The target was the tRNA-binding domain of Escherichia coli methionine–tRNA ligase.

Target sequence: DFAKVDLRVALIENAEFVEGSDKLLRLTLDLGGEKRNVFSGIRSAYPDPQALIGRHTIMVANLAPRKMRFGISEGMVMAAGPGGKDIFLLSPDAGAKPGHQVK

Starting nanobody, numbered sequentially rather than by an antibody scheme: QLQLQESGPGLVKPSETLSLTCTVSGGSVSLALVYWGWIRQPPGKGLEWIGHIDQDEGTEYNPSLENRVTISVDTSKNQFSLKLSSVTAADTAVYYCARTNMMTREIDHRGQGTLVTVSS

Co-folded model of the target and the binder:
């Protein structure tokens, strides 16, 4: 159940628009020595992806890779909110490091 | 409580496009860690997976159908849809929409099904 979902702290090392998509950002996430490419439908709430670089967030680390029109997505970032412009990425307190497990 | 309801024409002419909508109530099509998908059962045959979409609009389609299938999501209406182009009589089936748990890959909710007949 909850224990079956591997939630980890990740550093957003890069974030950029996806050419041809009005909904996706491409995130490069660092899990503490492992990098992941993740496509996330948060563009409407984060129209300046450069502002995400350097933030820590929470991601699902044990998803099978998903093929998309734009490439392979190797995880999923966690967010709260009703959608539209009100999508809020989950972030840990200061001091959390890439790879830390959410318990 | 989550409910899935198929809607669309029950009769489609050969060579045209079959178009179905699944309306989601009691939950959101934007939910993380699920797939929203379509399956069908031709008369006298077993269930056939058609494809699915996630909240990031990632899609996967049955290879036997992929050149004719489009699945999409409309978050403003809390719906997802199926378009199957260039239909023939072989596409006559009961069509179901379904939600699949992304981690277990098991269907945890399914609609009641709607019969679509391809006929002149």

All structures and binding outcomes described here were predicted by computation, not measured.

Trial 1 introduced Glu57Tyr/Gly58Tyr into CDR2 and gave a far better predicted binder than the starting design. Glu57 had formed a salt bridge with target Lys23; Tyr57 gave up the charge pairing but still lay against that lysine and also reached target Gly41. Gly58 had only grazed target Met68, whereas Tyr58 rested on Arg66, Lys67 and Met68. The added aromatic surface probably helped, although this trial could not separate the two mutations. The variant became the reference, the design on which further mutations were made and judged.

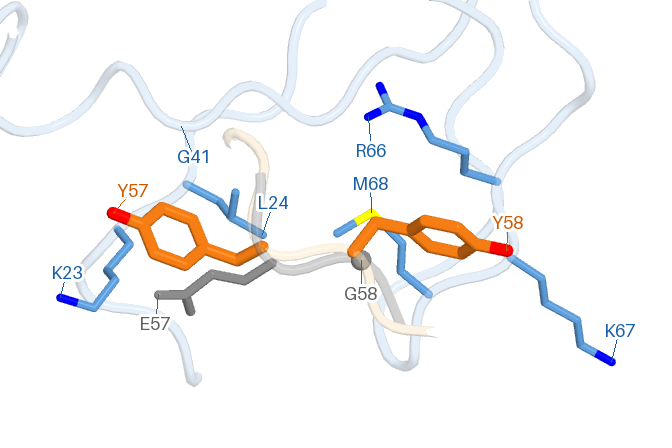
Glu57Tyr/Gly58Tyr near target Lys23, Gly41, Arg66, Lys67 and Met68, with old side chains gray, new ones orange and target residues blue. Only one of the repeated predictions is pictured each time, with dashes for its possible hydrogen bonds; the discussion ignores those that don't recur across predictions.

In trial 2, the CDR2 mutation Asp56Trp produced a far poorer predicted binder. Asp56 had touched target Ser40, hydrogen-bonded to the Gly41 backbone and formed a salt bridge with Arg66. Tryptophan lost both polar links, although it reached target Ile42, Met76, Ala79 and Ile87 and hydrogen-bonded to the Val77 backbone. A broader hydrophobic contact apparently could not replace a well-placed carboxylate, and the reference was kept.

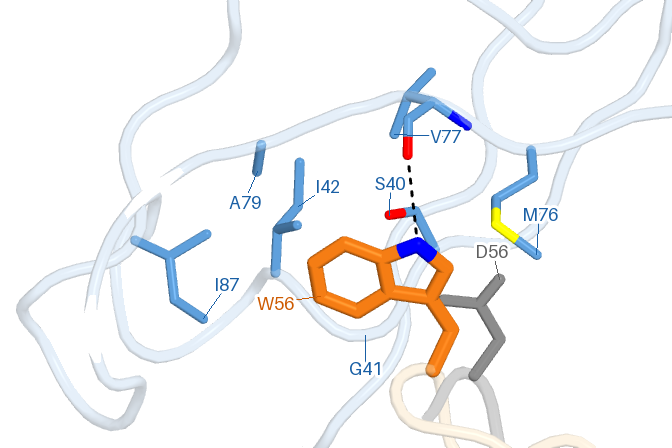
Asp56Trp among target Ser40, Gly41, Ile42, Met76, Val77 and Ile87.

Trial 3 tested Tyr57Gln in CDR2, and the result was a poorer predicted binder. Glutamine stayed against target Lys23 but no longer reached Gly41. It offered neither the broad ring of tyrosine nor the charge of the original glutamate, which may explain the decline. Tyr57 was retained.

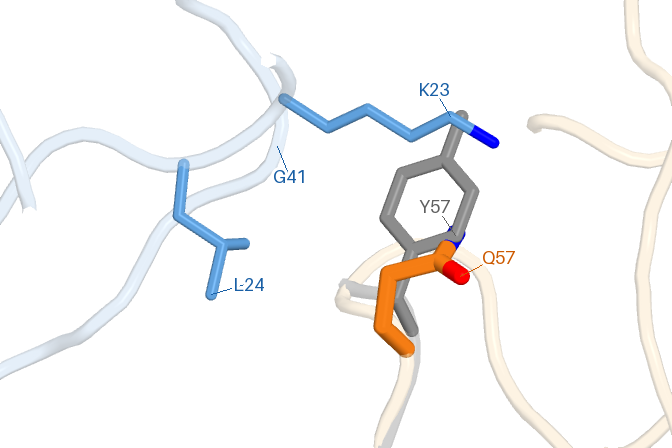
Tyr57Gln beside target Lys23, Leu24 and Gly41.

Trial 4 made Met103Phe in CDR3, yielding neither a better nor a poorer predicted binder. Methionine had contacted target Leu63, and phenylalanine added Val5 and Asn62. This largely nonpolar patch seemed to accept either hydrophobic side chain, with no evident benefit from the extra contacts. The reference did not change.

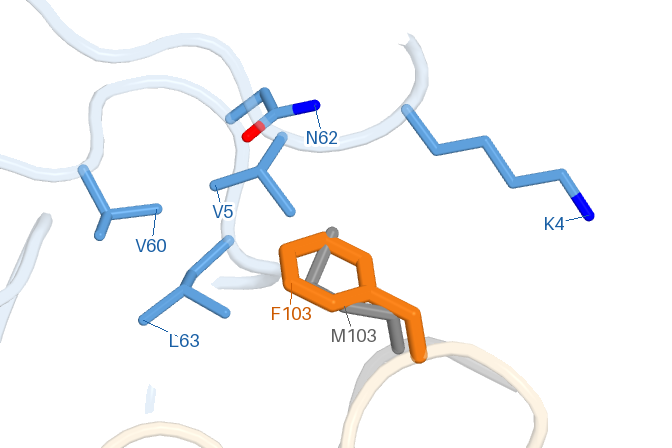
Met103Phe near target Val5, Asn62 and Leu63.

The CDR2 pair Gln55Leu/Asp56Thr, in trial 5, made the nanobody a poorer predicted binder. Leu55 lay against target Met76, as glutamine had. Thr56, however, only brushed its surroundings, without the hydrogen bond to target Gly41 or the salt bridge to Arg66. Binder Tyr57 and Tyr58 also lost touch with target Gly41 and Lys67, respectively. The contacts pointed toward position 56, but neither mutation was tested alone, and neither was kept.

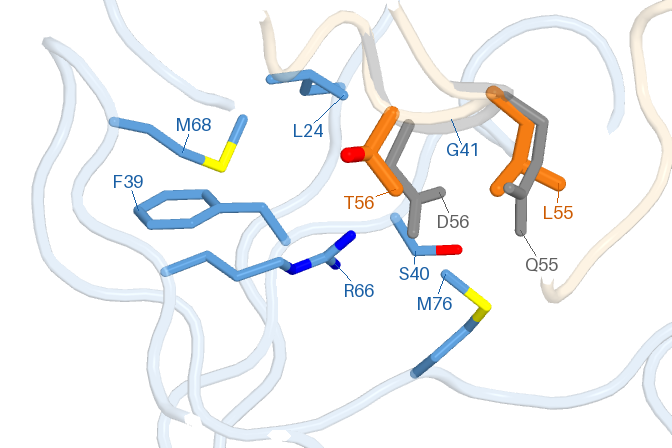
Gln55Leu/Asp56Thr with target Phe39, Ser40, Gly41, Arg66 and Met76.

Trial 6 examined Asp56Tyr, which was a far poorer predicted binder than the reference. Like tryptophan, tyrosine reached target Ile42, Met76, Ala79 and Ile87, and it hydrogen-bonded to the backbones of Val77 and Ala79. The nanobody shifted on the target, and the salt bridge to target Arg66 and hydrogen bond to Gly41 disappeared. Again, new contacts seemed unable to make up for those of aspartate, and the mutation was discarded.

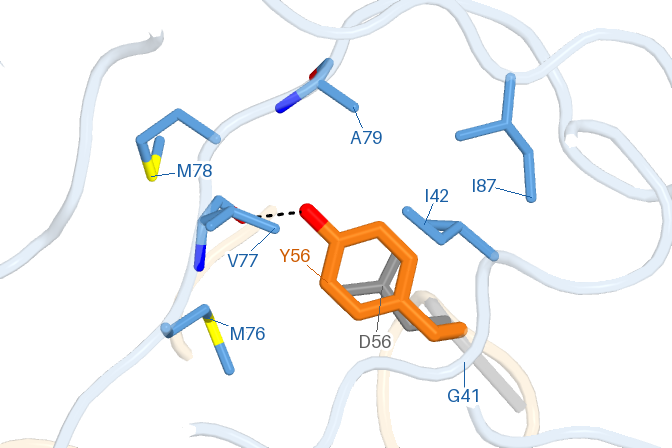
Asp56Tyr, with the old binder overlaid on the new pose, near target Ile42, Met76, Val77, Ala79 and Ile87.

With Leu33Trp in CDR1, trial 7 gave a much poorer predicted binder. Leu33 had sat in a hydrophobic patch formed by target Val5, Val60, Leu63 and Met76. Tryptophan kept only the valines, and binder Met102 and Met103 both came away from target Leu63. The indole was probably too bulky to fit without disturbing neighboring CDR3, so that hydrophobicity alone was not enough. Leu33 stayed.

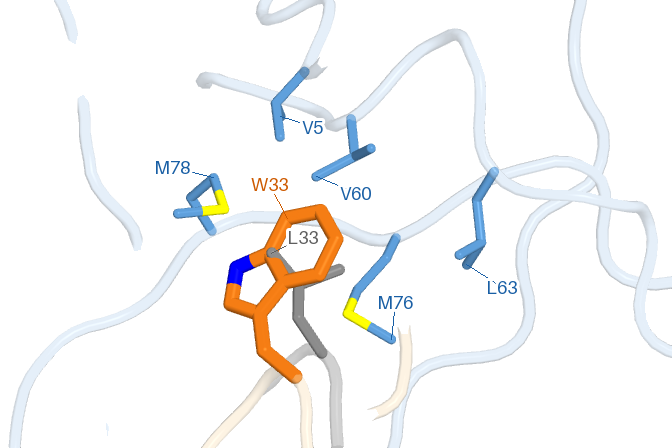
Leu33Trp among target Val5, Val60, Leu63, Met76 and Met78.

Trial 8 combined CDR1 and CDR3 mutations as Ser28Phe/Met103Phe, and a slightly better predicted binder emerged. Ser28 had scarcely reached target Pro82, whereas Phe28 lay against it, a common arrangement for aromatic and proline rings. Binder Ser30 gained a hydrogen bond to the backbone of the same proline. Phe103 touched target Ala3, Val5 and Asn62 in addition to Leu63. Because Met103Phe alone had made little difference, the small gain probably depended on Phe28. Both mutations entered the reference.

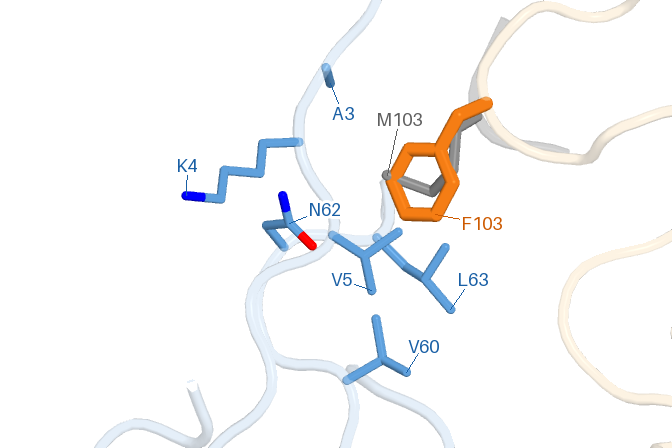
Met103Phe with target Ala3, Val5, Asn62 and Leu63.

In trial 9, Ser30His in CDR1 yielded a better predicted binder. The serine hydrogen bond to target Pro82 gave way to histidine contacts with target Gly83 and Ile87, while binder Leu33 lost touch with target Met76. Covering this target loop with an imidazole ring was apparently worth more than the hydrogen bond of a small side chain. His30 was carried forward in the new reference.

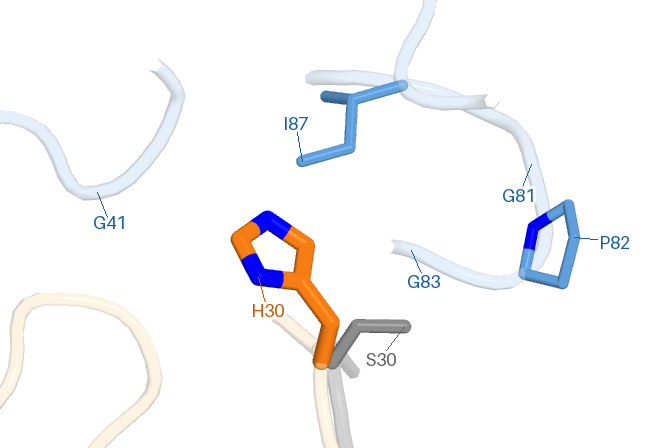
Ser30His beside target Pro82, Gly83 and Ile87.

Trial 10 returned to CDR2 with Asp56Ser, a poorer predicted binder. Serine hydrogen-bonded to the backbone of target Phe39 but lost the aspartate's interactions with Ser40, Gly41 and Arg66. As in trial 5, binder Tyr57 and Tyr58 slipped from target Gly41 and Lys67. Small and large neutral replacements had now both fallen short, suggesting that bulk was not the only problem. The reference kept Asp56.

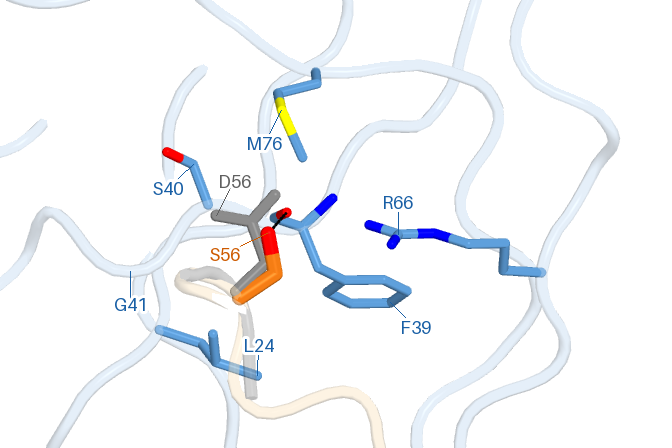
Asp56Ser near target Phe39, Ser40, Gly41 and Arg66.

Asp56Glu/Tyr58Gly, the CDR2 pair of trial 11, resulted in a far poorer predicted binder. Glutamate preserved the salt bridge to target Arg66 and touched Phe39, Ser40 and Met76, but the longer side chain lost the hydrogen bond to Gly41. Glycine removed the ring that had covered target Arg66, Lys67 and Met68. Conserving the charge was thus insufficient in this pair, although the loss could not be divided between the mutations. Both were set aside.

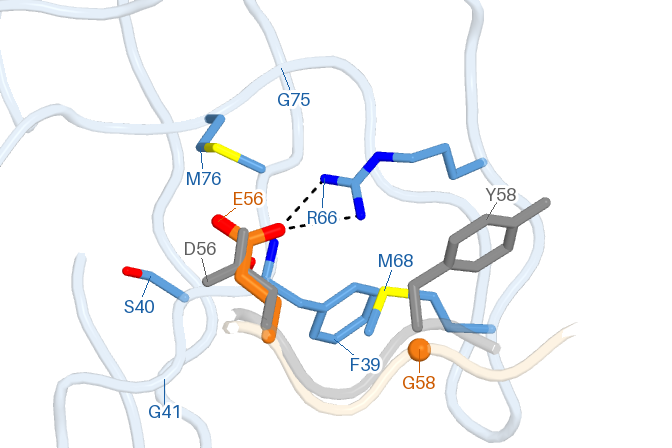
Asp56Glu/Tyr58Gly with target Phe39, Ser40, Gly41, Arg66 and Met68.

Trial 12 altered CDR1 and CDR2 through Ala32Asp/Asp54Met and gave a far poorer predicted binder. In the reference, Ala32 rested on target Met78, and Asp54 formed another salt bridge with target Arg66. The variant could not be placed reliably on the target, so no new contacts were available to explain the result. Putting a charge beside methionine and removing one beside arginine were both plausible costs. The reference stood.

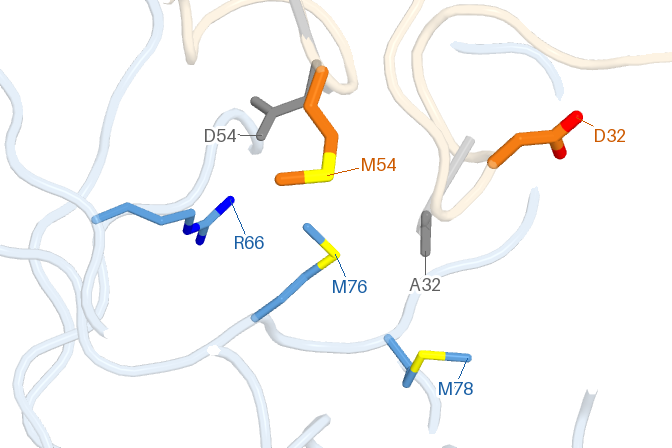
Ala32Asp/Asp54Met with target Arg66, Met76 and Met78.

Trial 13 restored the original CDR2 residue with Tyr57Glu, and the variant was about as good a predicted binder as the reference. Glutamate gave up the contact with target Gly41 but recovered the salt bridge to Lys23. Position 57 therefore seemed to be served by either a ring or a negative charge, both of which glutamine lacked. The result also suggested, though in a later background, that Tyr58 had supplied most of the gain in trial 1. Tyr57 remained in the reference.

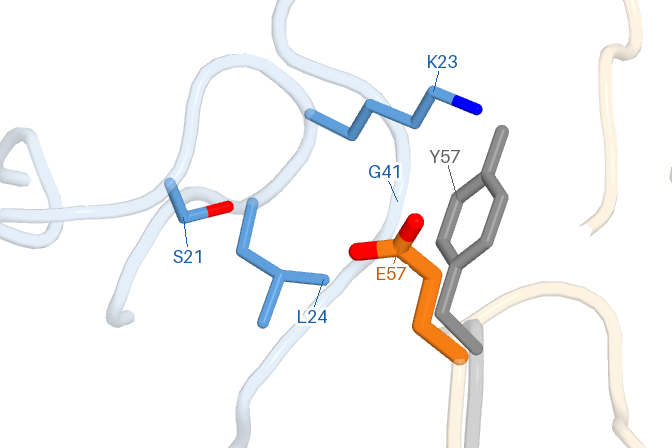
Tyr57Glu beside target Ser21, Lys23, Leu24 and Gly41.

In trial 14, Asp54Ile/Phe103Leu, spanning CDR2 and CDR3, produced a much poorer predicted binder. Ile54 could form no salt bridge and hardly met target Arg66, while Leu103 kept target Asn62 and Leu63 but lost Val5. The nanobody also shifted, separating its Phe28, His30 and Ala32 from target Pro82, Ile87 and Met78, respectively, although other CDR1 contacts formed. The missing salt bridge was a plausible contributor, but Asp54 was never mutated alone. Neither mutation was adopted.

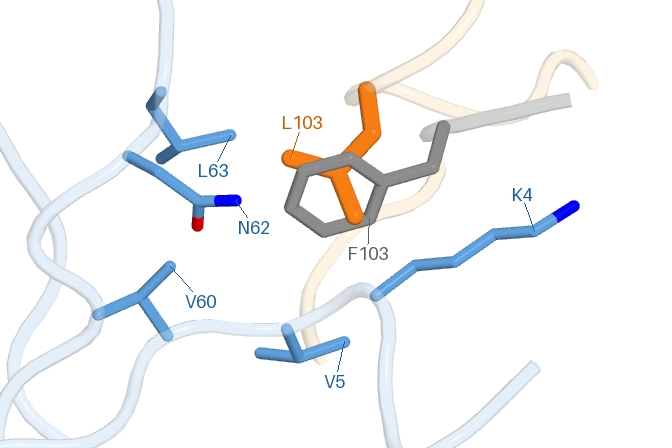
Phe103Leu near target Val5, Asn62 and Leu63.

The best design overall was the reference established in trial 9. It carried Ser28Phe/Ser30His/Glu57Tyr/Gly58Tyr/Met103Phe and was a far better predicted binder than the starting nanobody, with a confidently modelled interface.

Final sequence: QLQLQESGPGLVKPSETLSLTCTVSGGFVHLALVYWGWIRQPPGKGLEWIGHIDQDYYTEYNPSLENRVTISVDTSKNQFSLKLSSVTAADTAVYYCARTNMFTREIDHRGQGTLVTVSS

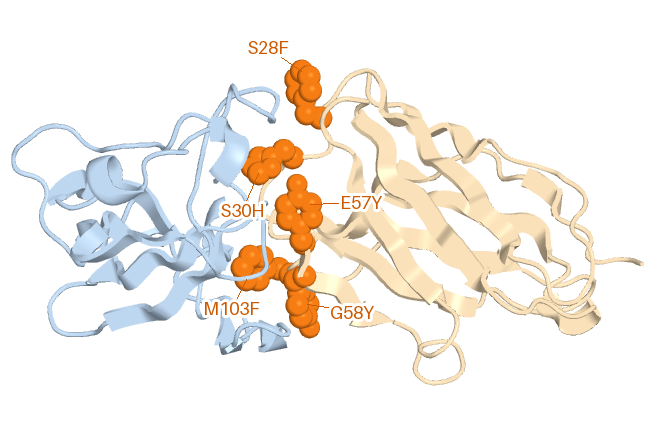
The whole final complex, with the target pale blue, the binder pale orange and side chains that differ from the start shown as orange spheres.

Taken together, the predictions favored a binder that met target Arg66 with acidic residues and covered the surrounding surface with rings. In CDR2, the clearest preference was for Asp56, which combined a salt bridge with a hydrogen bond to the target Gly41 backbone. Asp54 shared the arginine, though the evidence for it came only from paired mutations. Tyrosine was favored at binder position 58, across target Arg66 to Met68, while position 57 accepted tyrosine or glutamate beside target Lys23.

In CDR1, the predictions favored His30 against target Gly83 and Ile87 and, more tentatively, Phe28 against target Pro82. Binder Ala32, Leu33 and Met102 supplied nonpolar contacts, and position 103 accepted methionine or phenylalanine. The changes to avoid were neutral replacements for Asp56, glutamine at 57, tryptophan at 33, and combinations that removed Asp54 or Tyr58. Added bulk tended to help where it reached more of the target while leaving the central polar interactions and the hydrophobic fit intact.